Side-chain swaps in a minibinder against a DUF2634 protein

The target was a DUF2634 domain-containing protein from Myxococcota, or possibly one domain of it. Its site combined helices, strands and loops, with hydrophobic patches set among acidic side chains.

Target sequence: MSDSLGTDLKVEFFANGGADIAWGSGGPVTTTGLATLEQALILRLIISRGDLEELGHPRYGSQVKELIGEPLDRQNLELLRRYARQALKEDPRVEEVSSIVVRPRRSPPGVVELEATVVASTGDTLSLGVSVDLG

Starting binder, 90 residues: DDDDGTIKIKLPDDDNDDNDVLDFARAFASVLKKAKKKKSVKVEIETNGTTFTFLIKNGKLIYAKLNGKPVGEEALLAFFFYYYRFFFRR

Predicted complex (target, then binder):
């Protein structure tokens, strides 16, 4: 029985902010279901809008990294939350963004932990976390 | 036009797994560069018993398949973005 949230190649995310496809002994591996949506939402947060323009997807991604170098005050954390919500809502498999919580990290400074909870088109609730280096 | 050919690329498969990802990235980048000159391009990339099939129209990835089964395009787009910068911005 196929999963209505889709199947994609599995991505490994690295602490330095990079990403790569997961490559098993028999070649690339896949992910399906909620894991596929979780991965896609993380990608939308870490890819800057405009970066995929040459690949035909100029609006894919977020404005989160426009806050690099800005003070992490209340106003900018609220803007960060807004940018994240906008990016997550662009995914057609997202019915609702229930919450977004941002927590500045004490060490290292400039890093913000972002946690989001969404309701998928299937009715399932999904929580995801991303670290964003804005320093 | 009615391009009868599918671009077929067979990658080396007797090395370790770490090089397979880079070889795939090079092949995919090469295909996308060629596809910008064509209205429609179908591509097969084969590596170590795995076959990727792509349809690219007007520079946009329309579908991808892994061993004949459809897969989403988002992981490939993110992956290629990283390697596109490596191959075309250096």
């Amino acid at each position: 029985m196929s999963d209505s949230l889709g199947t994609d190649l599995k991505v490994e995310f690295f602490a330095n902010g990079g990403a790569d496809i997961a490559w098993g002994s028999g070649g690339p591996v896949t992910t399906t279901g909620l894991a596929t949506l979780e991965q896609a939402l993380i990608l939308r947060l870490i890819i800057s809008r405009g970066d995929l323009e040459e690949l035909g997807h100029p609006r894919y991604g977020s404005q989160v990294k426009e806050l690099i170098g800005e003070p992490l005050d209340r106003q900018n954390l609220e803007l960060l939350r807004r940018y994240a919500r906008q990016a997550l809502k662009e995914d057609p498999r997202v019915e609702e963004v229930s919450s977004i919580v941002v927590r500045p990290r004490r060490s290292p400074p400039g890093v913000v932990e972002l946690e989001a909870t969404v309701v998928a088109s299937t009715g399932d609730t999904l929580s995801l976390g991303v670290s964003v280096d804005l320093g | 036009d009615d391009d009868d050919g599918t671009i077929k690329i067979k990658l080396p498969d007797d090395d370790n797994d770490d090089n397979d990802v880079l070889d795939f990235a090079r092949a995919f980048a090469s295909v996308l560069k060629k596809a910008k000159k064509k209205k429609s391009v179908k591509v097969e990339i084969e590596t170590n018993g795995t076959t990727f099939t792509f349809l690219i129209k007007n520079g946009k990835l329309i579908y991808a398949k892994l061993n004949g089964k459809p897969v989403g395009e988002e992981a490939l787009l993110a992956f290629f973005f990283y390697y596109y910068r490596f191959f075309f911005r250096r």

The binder's second helix lay against target Leu9, Leu43 and Leu55, while its first helix met target Trp23. All structures were computed, and every effect came from comparing predicted interfaces rather than from measurement. Each variant was made from the incumbent, the best design so far. Swapped residues belong to the binder, and their contact partners to the target.

1. In V21R+E73L, the original Val21 touched target Trp23, and Glu73 grazed Asp8. The binder bearing these swaps was predicted to stick better than the start, and became the incumbent. Arg21 kept Trp23, adding a salt bridge to target Asp20 and a hydrogen bond to the Ile21 backbone. Those bonds, or removing an acid near Asp8, may have helped.

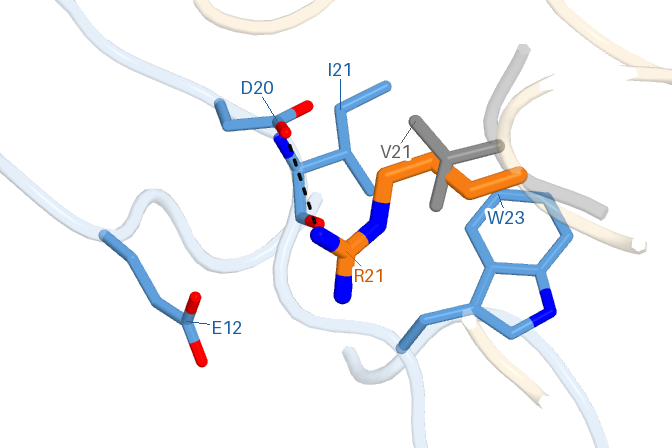
V21R, old side chain gray and new orange, with target Glu12, Asp20, Ile21 and Trp23 in blue. Only one of the repeated predictions is pictured each time, with dashes for its possible hydrogen bonds; some don't hold up in repeat predictions, and the text doesn't count them.

2. F24Y+A75L replaced Phe24, which lay against target Trp23, and Ala75, which touched Leu9 and hydrogen-bonded through its backbone to Asp8. Predicted affinity was far lower than the incumbent's. The variant could not be placed reliably on the target, leaving no contacts to explain the loss.

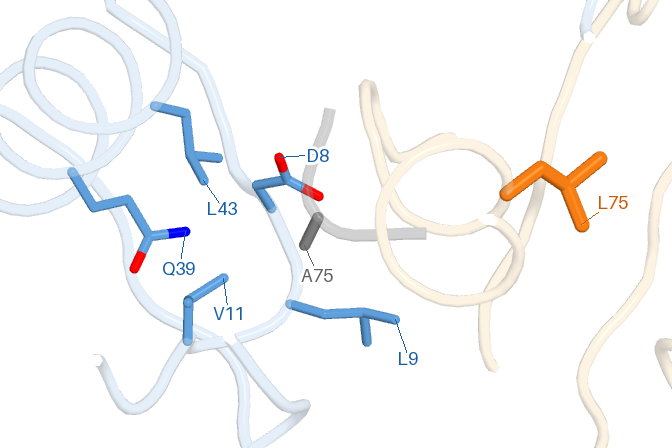
A75L laid onto the earlier design's pose, near target Asp8, Leu9, Val11 and Leu43.

3. A75G+L77F changed the same alanine, along with Leu77, which touched target Leu52, Leu55 and His57. The pair outperformed the incumbent in predicted binding and was kept. Gly75 retained the Asp8 bond, Phe77 additionally reached Tyr60, and binder Gly59 and Leu61 gained backbone bonds to target residues 55–57. The broader ring, the smaller glycine or both may have improved the seating.

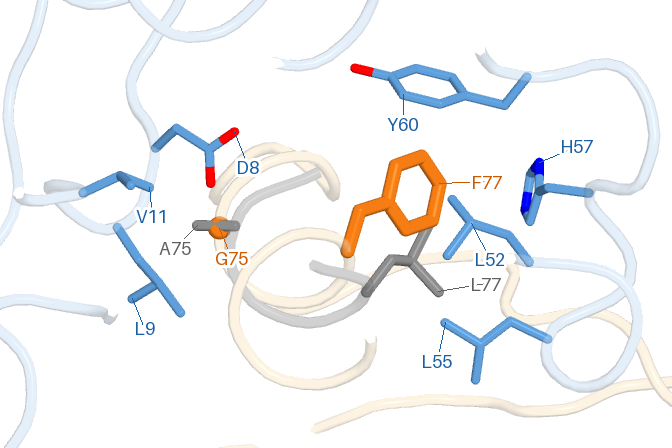
L77F and A75G with target Asp8, Leu52, Leu55, His57 and Tyr60.

4. G72P+A78I altered Gly72, backbone-bonded to target Thr7, and Ala78, which touched Val11 and Leu43. Binding was expected to deteriorate. Ile78 reached Asp20 and Ile21 as well, but the Thr7 bond vanished. Proline lacks an amide hydrogen and restricts the backbone, either of which could have disrupted that pairing.

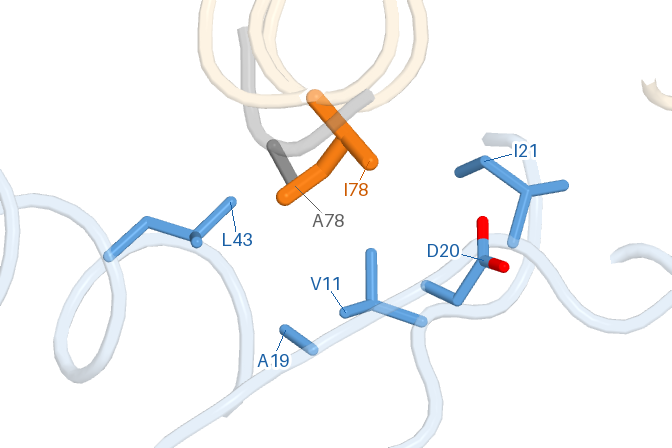
A78I among target Val11, Asp20, Ile21 and Leu43.

5. D17P replaced an aspartate resting against target Trp23. This variant was predicted to bind about as tightly as the incumbent and was not kept. Pro17 preserved the contact, suggesting that the charge there mattered little.

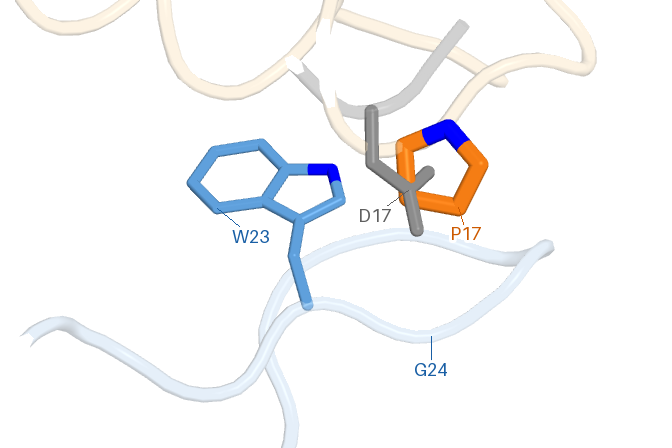
D17P beside target Trp23 and Gly24.

6. F52Y+F77Y added hydroxyls to Phe52, on target Leu9, and Phe77, among Leu52, Leu55, His57 and Tyr60. The computed affinity roughly equalled that of the incumbent, which stayed. Both rings held their partners, and Tyr77 hydrogen-bonded to His57, perhaps only repaying the cost of removing its hydroxyl from water.

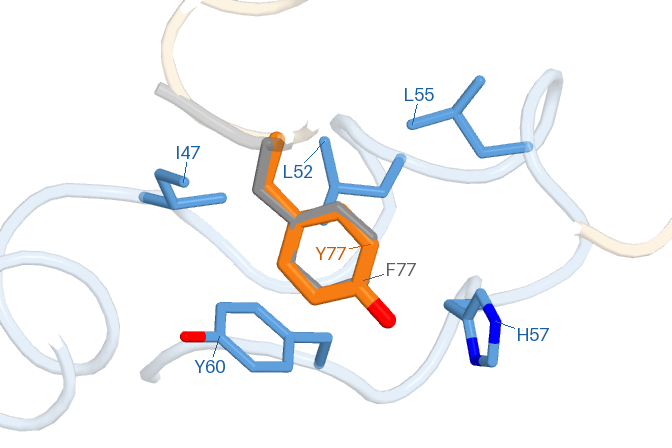
F77Y with target Leu52, Leu55, His57 and Tyr60.

7. V71P+G72A changed two loop residues that met target Thr7, Val71 by packing and Gly72 by a backbone bond. The binder bearing them was predicted to stick far worse than the incumbent. Pro71 merely brushed the target, and Ala72 touched Asp8 without bonding to Thr7. As in variant 4, the loop may have lost the shape needed for pairing.

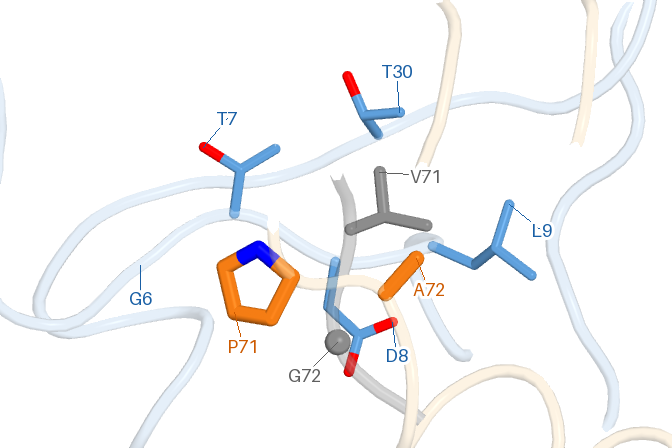
V71P and G72A beside target Thr7, Asp8 and Leu9.

8. E74F+G75F replaced two residues backbone-bonded to target Asp8; Glu74 also paired with Arg93, though close to the acidic Asp8 and Asp91. Modelled affinity was far lower than the incumbent's. Phe74 lost the salt bridge, and Phe75 traded its Asp8 bond for contact with Leu9 and Ile21. Together with variant 2, this suggested little room at position 75.

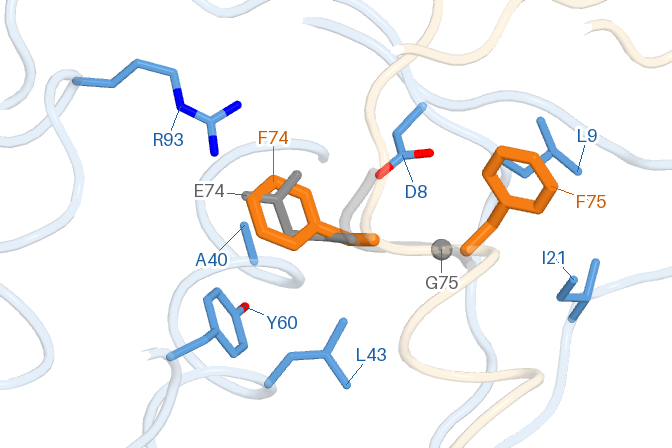
E74F and G75F with target Asp8, Leu9, Ile21, Tyr60 and Arg93.

9. L32Y+F77L+Y84P+R85P altered Leu32, on target Leu55; Phe77, spanning Leu52 to Tyr60; Tyr84, grazing Glu54; and Arg85, paired with Asp51. The set underperformed the incumbent in predicted binding. Tyr32 gained hydrogen bonds to the target backbone, but Leu77 lost Tyr60 and neither proline held a lasting contact. The prolines may also have frayed the helix.

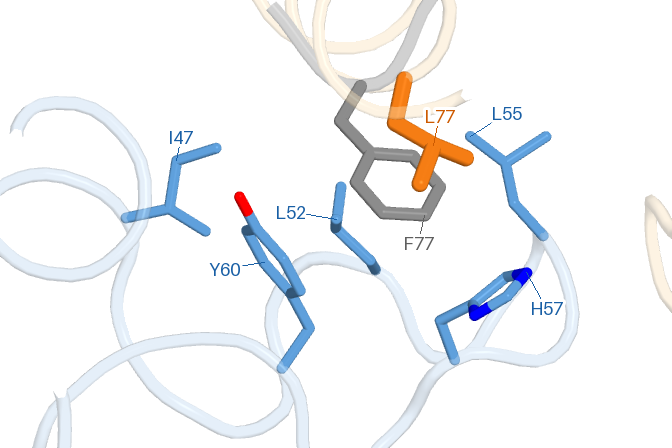
F77L with target Leu52, Leu55, His57 and Tyr60.

10. L61F+E74Y changed Leu61, backbone-bonded to target Leu55 and His57, and Glu74, the partner of Arg93. Binding was expected to persist nearly unchanged, and the incumbent stayed. Phe61 kept those bonds, while Tyr74 exchanged the salt bridge for a hydrogen bond to Arg44. A ring thus seemed tolerable at 74, further implicating Phe75 in variant 8.

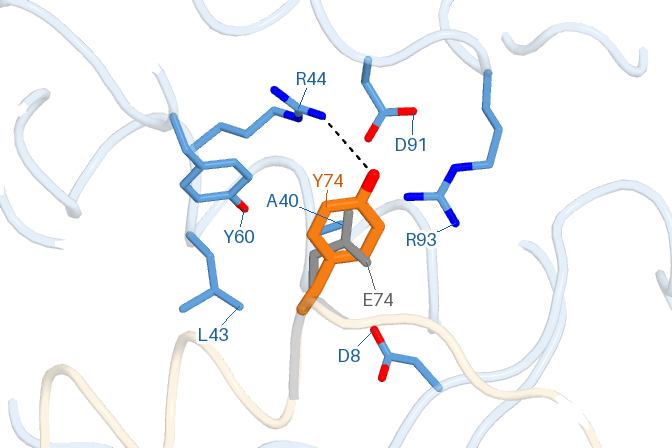
E74Y among target Asp8, Arg44, Tyr60 and Arg93.

11. F80Y modified a ring lying against target Leu52, Glu54 and Leu55. The variant was predicted to bind about as tightly as the incumbent and was set aside. Tyr80 kept these neighbours and hydrogen-bonded to Glu54, possibly gaining little because water competes for that carboxylate.

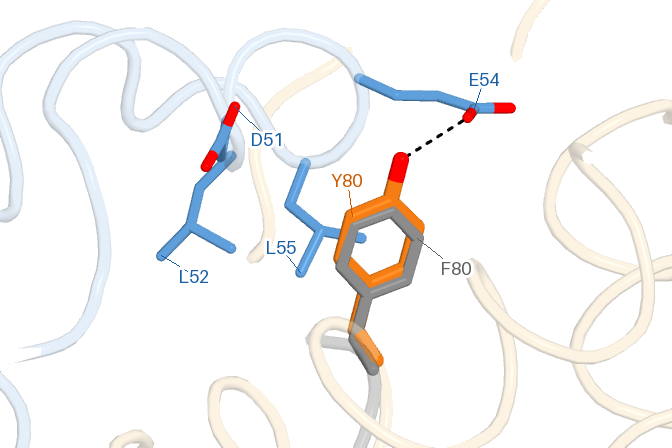
F80Y beside target Leu52, Glu54 and Leu55.

12. D17Y+V71I+L76M+Y82R replaced Asp17, on target Trp23; Val71, on Thr7; Leu76, on Leu9; and Tyr82, on Gly18, Ala19 and Ile46. The predicted affinity exceeded the incumbent's, and all four swaps were carried forward. Tyr17 bonded to the Ser25 backbone, Ile71 extended to Asp8 and Leu9, Met76 kept Leu9, and Arg82 formed a salt bridge with target Asp20. Charge pairing and wider packing plausibly contributed, but no swap was isolated.

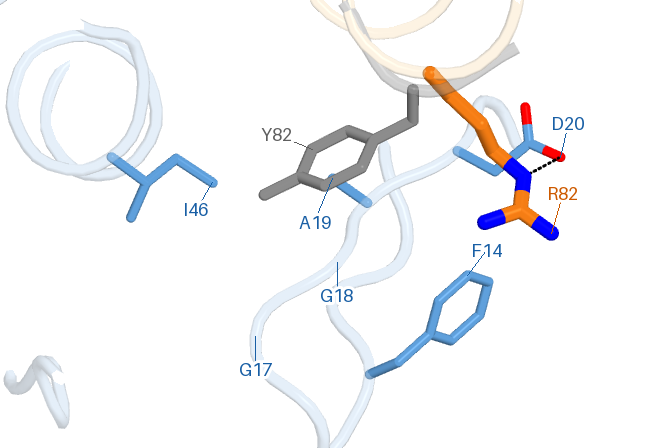
Y82R with target Phe14, Ala19, Asp20 and Ile46.

13. R21M+G59N+F77W+F80N altered Arg21, paired with target Asp20; Gly59, backbone-bonded to Gly56; and Phe77 and Phe80, both on Leu52 and Leu55. This binder was predicted to stick worse than the incumbent. Asn59 and Trp77 kept their partners, but Met21 lost the salt bridge and Asn80 retained only Leu55. Lost charge pairing or hydrophobic cover could explain the decline.

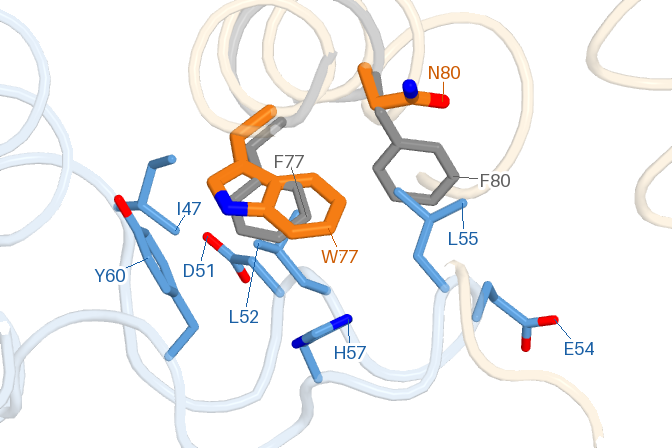
F77W and F80N with target Leu52, Glu54, Leu55 and Tyr60.

14. F28M+A78Y+F79Y+F81E replaced Phe28, on target Leu55; Ala78, on Val11 and Leu43; Phe79, on Ile21; and Phe81, on Ile47 and Asp51. Computed affinity was lower than the incumbent's. Both tyrosines gained contacts, but Met28 let go of the target and binder Phe52 lost its packing. Glu81 sat near Asp51, so repulsion may have contributed, as may bulk at 78.

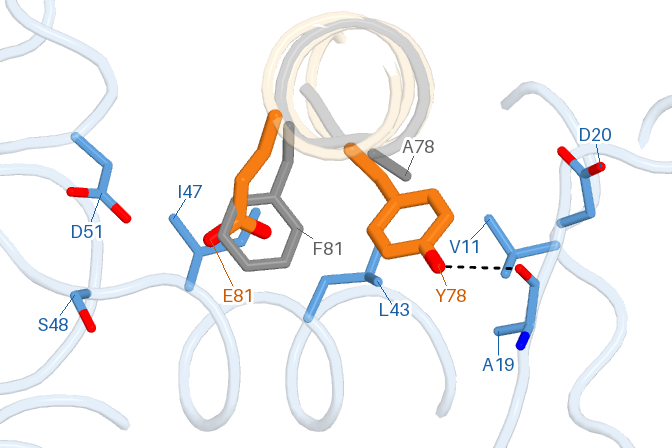
A78Y and F81E with target Val11, Ala19, Leu43, Ile47 and Asp51.

15. F81M+Y84F changed Phe81, on target Ile47 and Asp51, and Tyr84, on Glu54. The pair roughly matched the incumbent in predicted binding and was not adopted. Met81 added Leu52, while Phe84 made no persistent contact. Position 81 apparently did not require a ring.

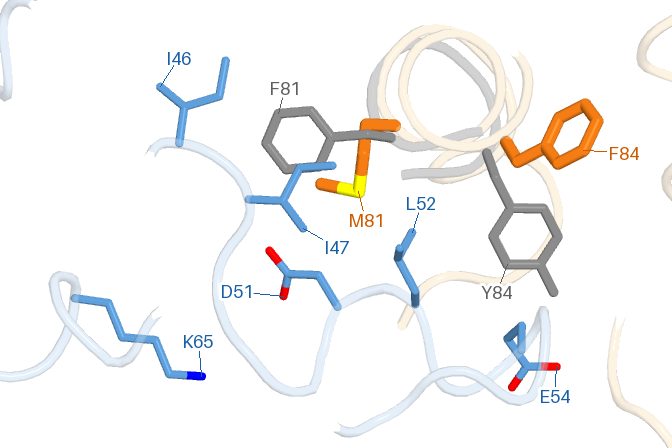
F81M and Y84F near target Ile47, Asp51, Leu52 and Glu54.

16. F79N replaced a ring that touched target Ile21. Binding was expected to improve, and the swap was kept. Asn79 still met Ile21 and hydrogen-bonded to target Asp20, while binder Arg21 moved its salt bridge from that aspartate to Glu12. A small polar amide probably suited this acidic edge better than phenylalanine.

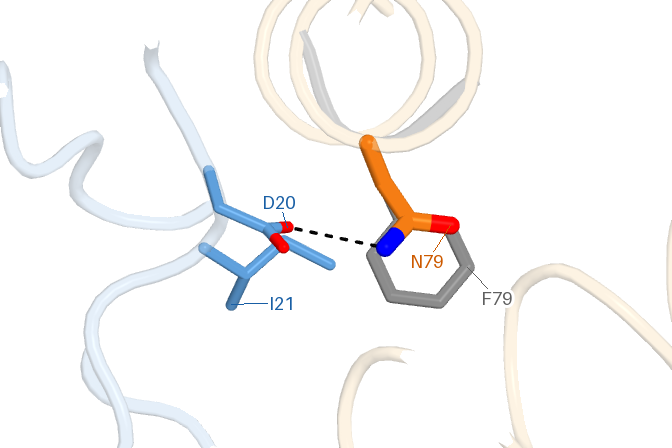
F79N beside target Asp20 and Ile21.

Variant 16 was the best overall, carrying D17Y+V21R+V71I+E73L+A75G+L76M+L77F+F79N+Y82R. Its interface was confidently modelled, and its predicted binding was far better than that of the start.

Final sequence: DDDDGTIKIKLPDDDNYDNDRLDFARAFASVLKKAKKKKSVKVEIETNGTTFTFLIKNGKLIYAKLNGKPIGLEGMFANFFRYYRFFFRR

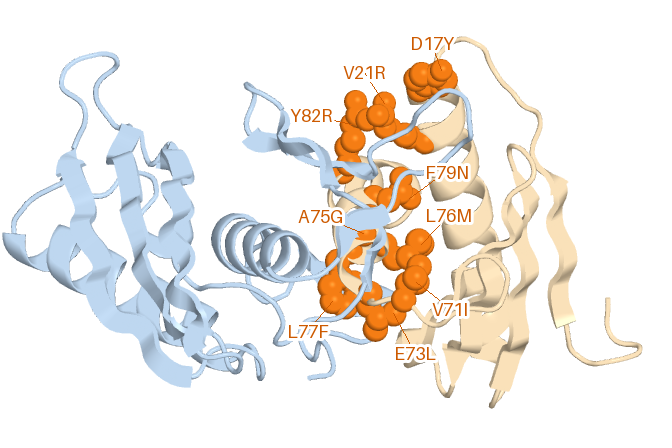
The final complex, target pale blue and binder pale orange, with side chains that differ from the start as orange spheres.

The predictions favored a binder whose second helix and preceding loop carried much of the interface. Glycines at 72 and 75 suited the backbone bonds to target Thr7 and Asp8, and a small alanine at 78 suited Val11 and Leu43. Phenylalanine or tyrosine at 77 and 80 covered the patch around target Leu52 and Leu55, with a hydrophobic residue at 81 alongside. Arginines at 21 and 82 and asparagine at 79 complemented target Glu12 and Asp20, while the first helix held Trp23. Although the evidence came from combined swaps, the predictions disfavored bulk at 75 or 78, proline at 71, 72, 84 or 85, a small polar residue at 80, and an acid at 81 facing target Asp51.